The target is a DUF438 domain-containing protein from Bacteria candidate phyla.

Target sequence: MIGYVLCAVQIRNNLKRKCEKMIENLTKEELGGILEAVPVEISFVDKEDKVRYFNKEGRRIFPRTRAVIGRKVQQCHPKRSVHVVNQILDDFKKARRDTAEFWIRKEERLIYIRYFAVRDKDGNYLGCLETTQDITEIKKIEGEKRLLEGV

Starting minibinder: SAIEYLIELVKGQDIYKIISGMYKIAKKYSKKERKEIKKELKKYLKKHKDILNYSYLMDSTDEIFGN

All structures, and every effect of a substitution on binding, are computed rather than measured.

Y16F+S20E+Y56M is predicted to bind more weakly than the starting design. In the starting binder, Y16 hydrogen-bonds to target H77, S20 only grazes target P63, and Y56 hydrogen-bonds to the target's T65 backbone while lying against A67, V68, R71 and C76. The variant cannot be placed reliably on the target, and no single substitution can be blamed.

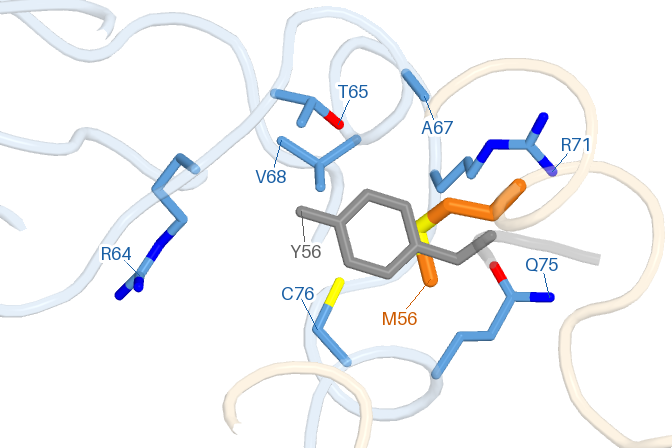
Y56M near target T65, A67, V68, R71 and C76, with the old side chain gray, the new one orange and target residues blue. The close-ups each come from a single predicted structure, whose polar contacts are dashed; the discussion ignores those that don't recur across predictions.

L52I+Y56M is also predicted to bind more weakly. It alters both the loop leucine resting on target K79 and the tyrosine at 56. Methionine has neither ring nor hydroxyl, a plausible cost, but the binding geometry is uncertain and L52I may contribute.

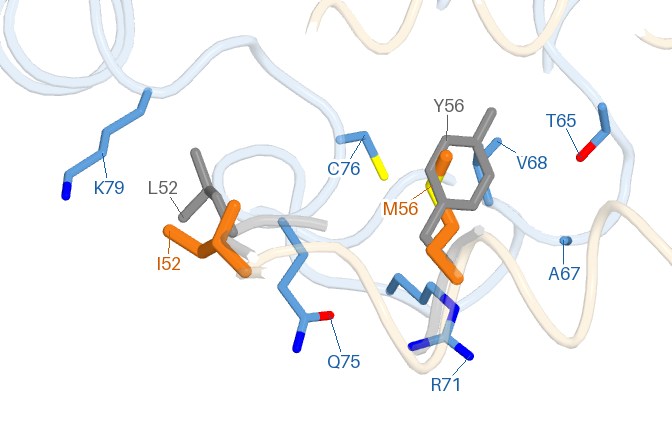
L52I+Y56M with target T65, V68, R71, C76 and K79.

Q13G leaves predicted binding about the same. Neither residue at this loop position keeps a steady hold on the target. Binder E63 picks up contacts with target T65 and R66 without evident benefit, and the starting design remains the running best.

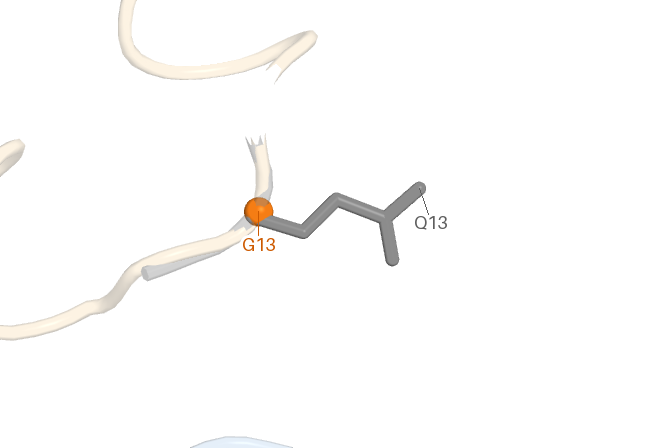
Q13G, with no target residue near enough to draw.

Y16F alone is predicted to bind about as tightly as the running best and is not kept. The ring still sits against target F62, P63 and P78, while the hydrogen bond to H77 disappears. The hydroxyl therefore seems dispensable.

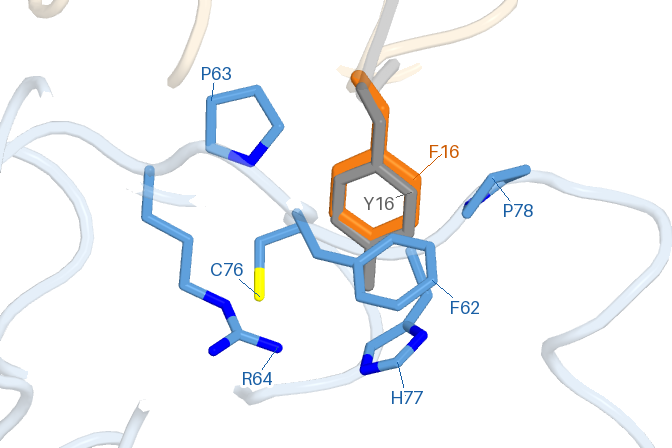
Y16F beside target F62, P63, H77 and P78.

With I19T, the binder is predicted to bind more weakly. I19, in helix 2, lies against target P63 and T65. Threonine is smaller and more polar and may cover this patch less well, though the variant yields no dependable complex in which to check.

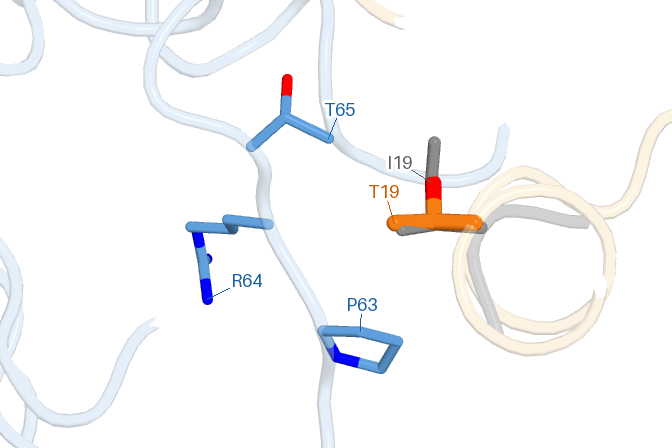
I19T next to target P63, R64 and T65.

E63D makes no appreciable difference to predicted binding and is set aside. Binder E63 only skims target T65, R66 and A67. The shorter aspartate keeps the charge, leans on R66 and hydrogen-bonds to the A67 backbone, apparently for no net gain.

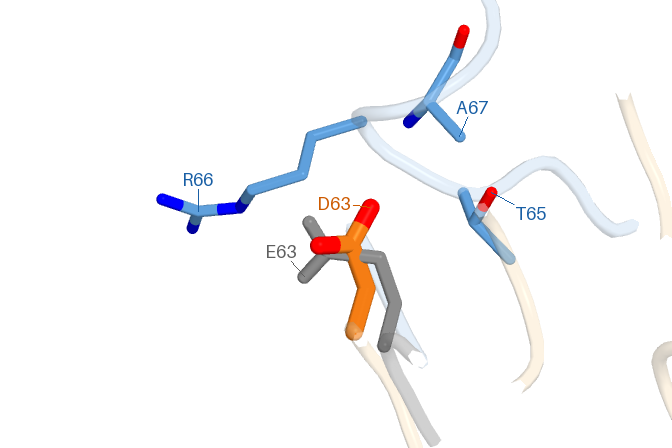
E63D alongside target T65, R66 and A67.

D14S+Y56M is predicted to bind far more weakly. Serine cannot supply the charge for the salt bridge between binder D14 and target R80, and the Y56 ring is removed again. The losses may compound, but the variant's placement is too uncertain to read its contacts.

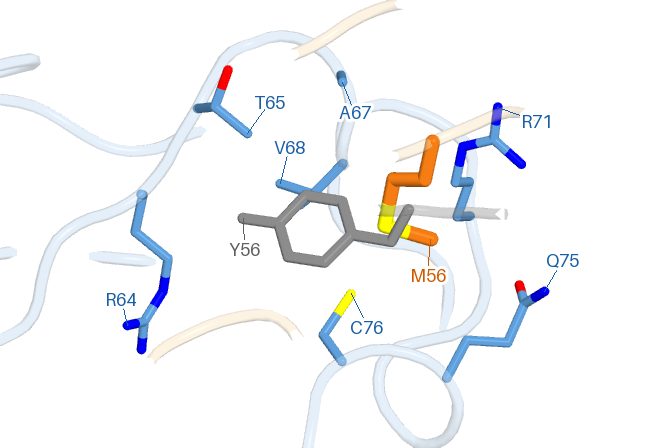
Y56M among target T65, A67, V68, R71 and C76.

L52H is predicted to bind more tightly and becomes the running best. Histidine preserves the contact with target K79 and adds hydrogen bonds to the backbone of target Q74 and H77. A polar ring probably suits this site because it can pair with backbone groups that leucine cannot. Binder E63 also gains contact with target R66.

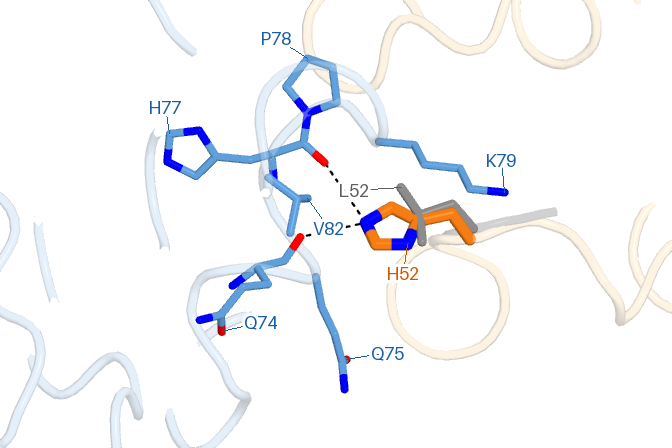
L52H near target Q74, H77 and K79.

Added to that design, I15P+I19L+Y23M is predicted to bind more tightly, and all three substitutions are carried forward. P15 retains the contacts of I15 with target H77 and P78 and also reaches C76. L19 covers target P63 and T65 as I19 did, while M23 touches target P63 where Y23 touched T65. Helix 2 may now fit the surface more closely, but the credit cannot be divided.

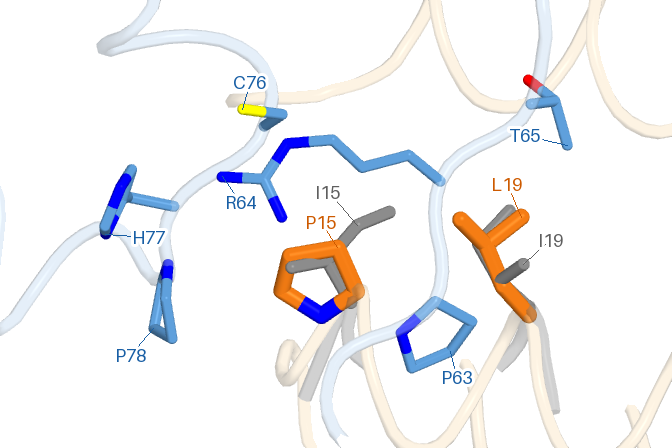
I15P+I19L facing target P63, T65, C76, H77 and P78.

Q13G+Y16F is predicted to bind more tightly still and becomes the running best. Position 13 stays at the fringe. F16 gives up the hydrogen bond that Y16 makes here to the target's C76 backbone, keeps F62 and P63, and trades contact with P78 for C76 and H77. Binder D14 now meets target P78, and binder N53 settles against target Q75 while losing a hydrogen bond to the H77 backbone. Each substitution was neutral alone in the starting design, so the gain may depend on their pairing or on the intervening changes.

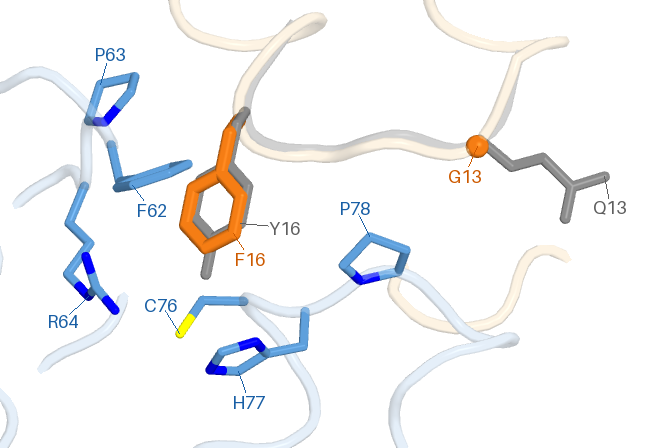
Q13G+Y16F with target F62, P63, C76, H77 and P78.

D59E is predicted to bind more weakly and is dropped. The salt bridge to target R71 survives, and the longer side chain reaches target A67. However, binder Y56 loses its hydrogen bond to the target's T65 backbone and its contact with Q75, suggesting that the extra length disturbs its neighbour in helix 4.

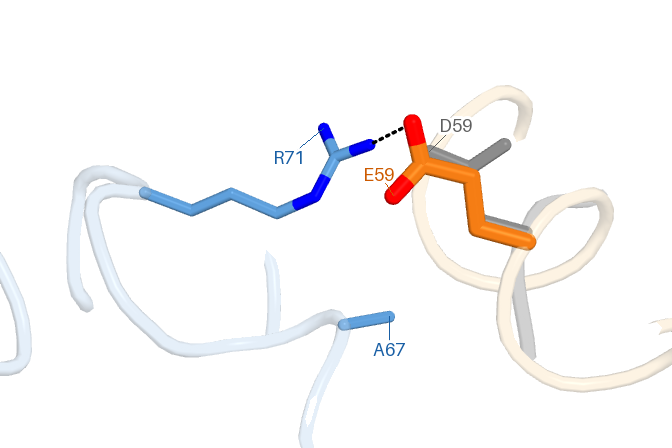
D59E beside target A67 and R71.

For F16L+E63S, predicted binding is far weaker. L16 still meets target F62 and P63 but no longer spans to C76 and H77. In the running best, binder E63 lies against target T65 and R66 and hydrogen-bonds to the R66 and A67 backbone, despite the like charge of target E57 nearby. Serine merely brushes T65, and binder Y56 loses its hydrogen bond too. Either smaller side chain could be responsible.

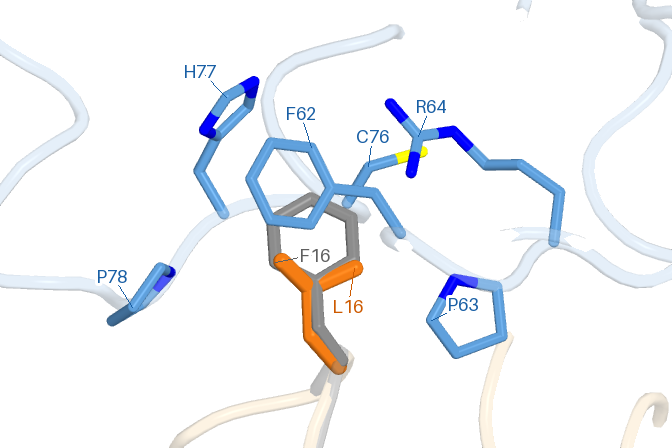
F16L near target F62, P63, C76 and H77.

Y56H is predicted to bind far more weakly. Histidine keeps contact with target V68, R71 and C76 but loses A67, Q75 and the hydrogen bond to the T65 backbone. Binder L19 also slips from target R64 and T65. This lone substitution suggests that tyrosine's reach helps seat both helices.

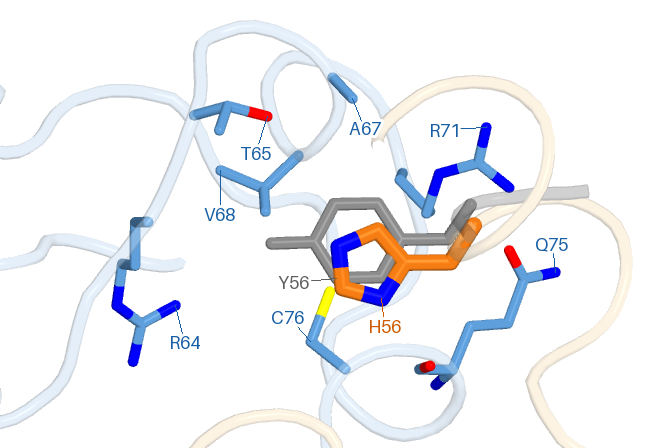
Y56H among target T65, A67, V68, R71, Q75 and C76.

P15L+L19A is likewise predicted to bind far more weakly. L15 holds target C76 and H77 but loses P78, while A19 retains only target P63, giving up R64 and T65. Binder D14, F16 and N53 shed contacts as well, so the pair seems to loosen the surrounding fit.

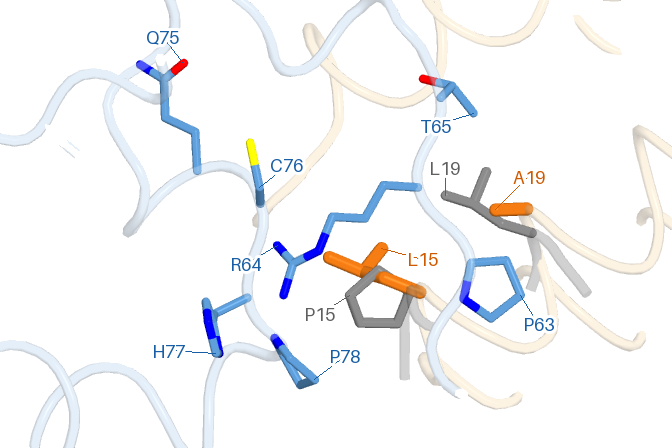
P15L+L19A with target P63, R64, T65, C76, H77 and P78.

The variant S20G+Y56M is predicted to bind more weakly. Position 20 hardly reaches target P63 either way, though glycine could destabilize helix 2. Like histidine, M56 keeps target V68, R71 and C76 but loses A67, Q75 and the T65 hydrogen bond, consistent with a preference for tyrosine.

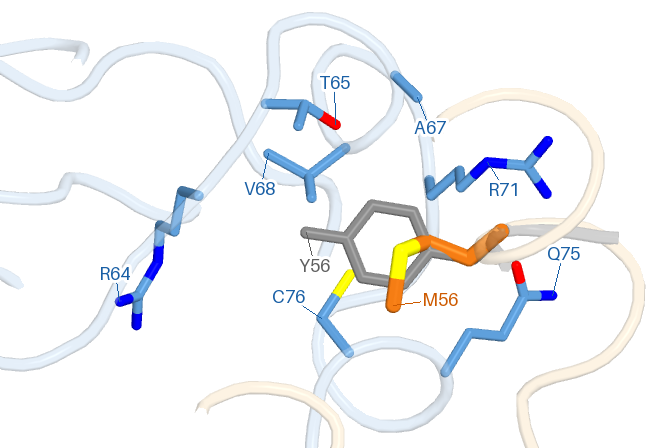
Y56M beside target T65, A67, V68, R71, Q75 and C76.

With D14A+N53T, the binder is predicted to bind far more weakly, so the running best stands. A14 scarcely reaches target P78, on which D14 rests. T53 still touches target Q75 but lacks the asparagine's hydrogen bond to its backbone. Binder F16 loses target H77, and binder Y56 loses target Q75 and its T65 hydrogen bond. One or both loop residues may help position these rings.

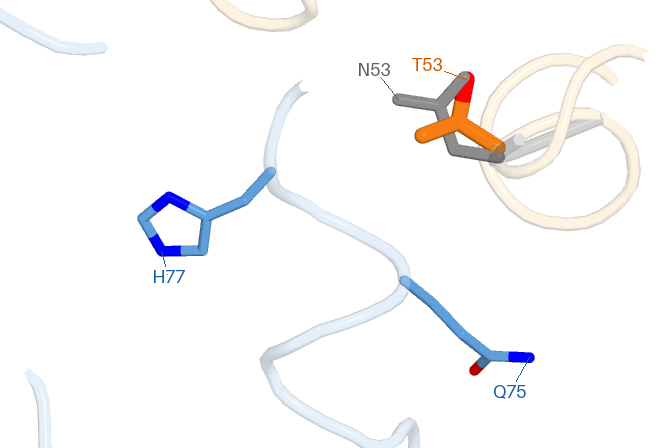
N53T near target Q75 and H77.

The best design overall is Q13G+I15P+Y16F+I19L+Y23M+L52H, which has a confidently modelled interface and is predicted to bind far more tightly than the start.

Final sequence: SAIEYLIELVKGGDPFKILSGMMKIAKKYSKKERKEIKKELKKYLKKHKDIHNYSYLMDSTDEIFGN

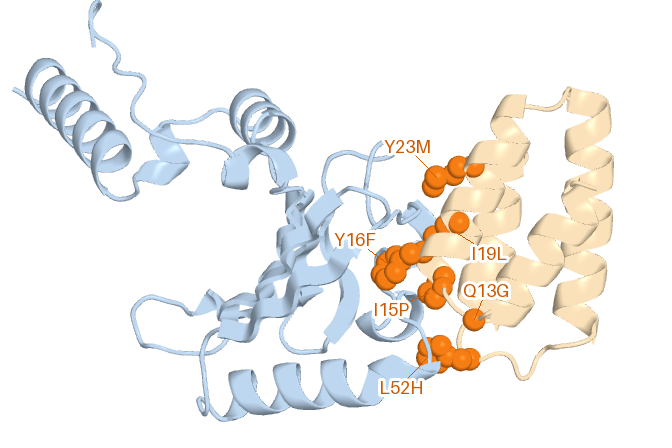
The final complex, with the target pale blue, the binder pale orange and side chains that differ from the start as orange spheres.

Against this target, the predictions favor a nonpolar face on binder helix 2 covering target F62 to T65 and C76 to P78. That means an aromatic ring at 16, where no hydroxyl is needed, and a sizeable aliphatic side chain at 19, with P15, L19 and M23 supported as a set. On helix 4 they favor tyrosine at 56, packed among target A67, V68, R71, Q75 and C76 and hydrogen-bonded to the T65 backbone.

Around this core, they favor polar side chains that reach the target's backbone: histidine at 52 and, on less direct evidence, asparagine at 53 and an acidic residue at 63. Aspartate is preferred to glutamate at 59 for pairing with target R71. The best design also retains D14, along with S55 bonded to target R71 and S60 and I64 against target T65, though these last three were never varied.

The predictions argue against replacing Y56 with histidine or methionine, making 19 small or polar, or lengthening 59. Smaller side chains at 14, 16, 53 and 63 deserve caution, though their losses appear only in combinations, and Y16F and E63D are tolerated.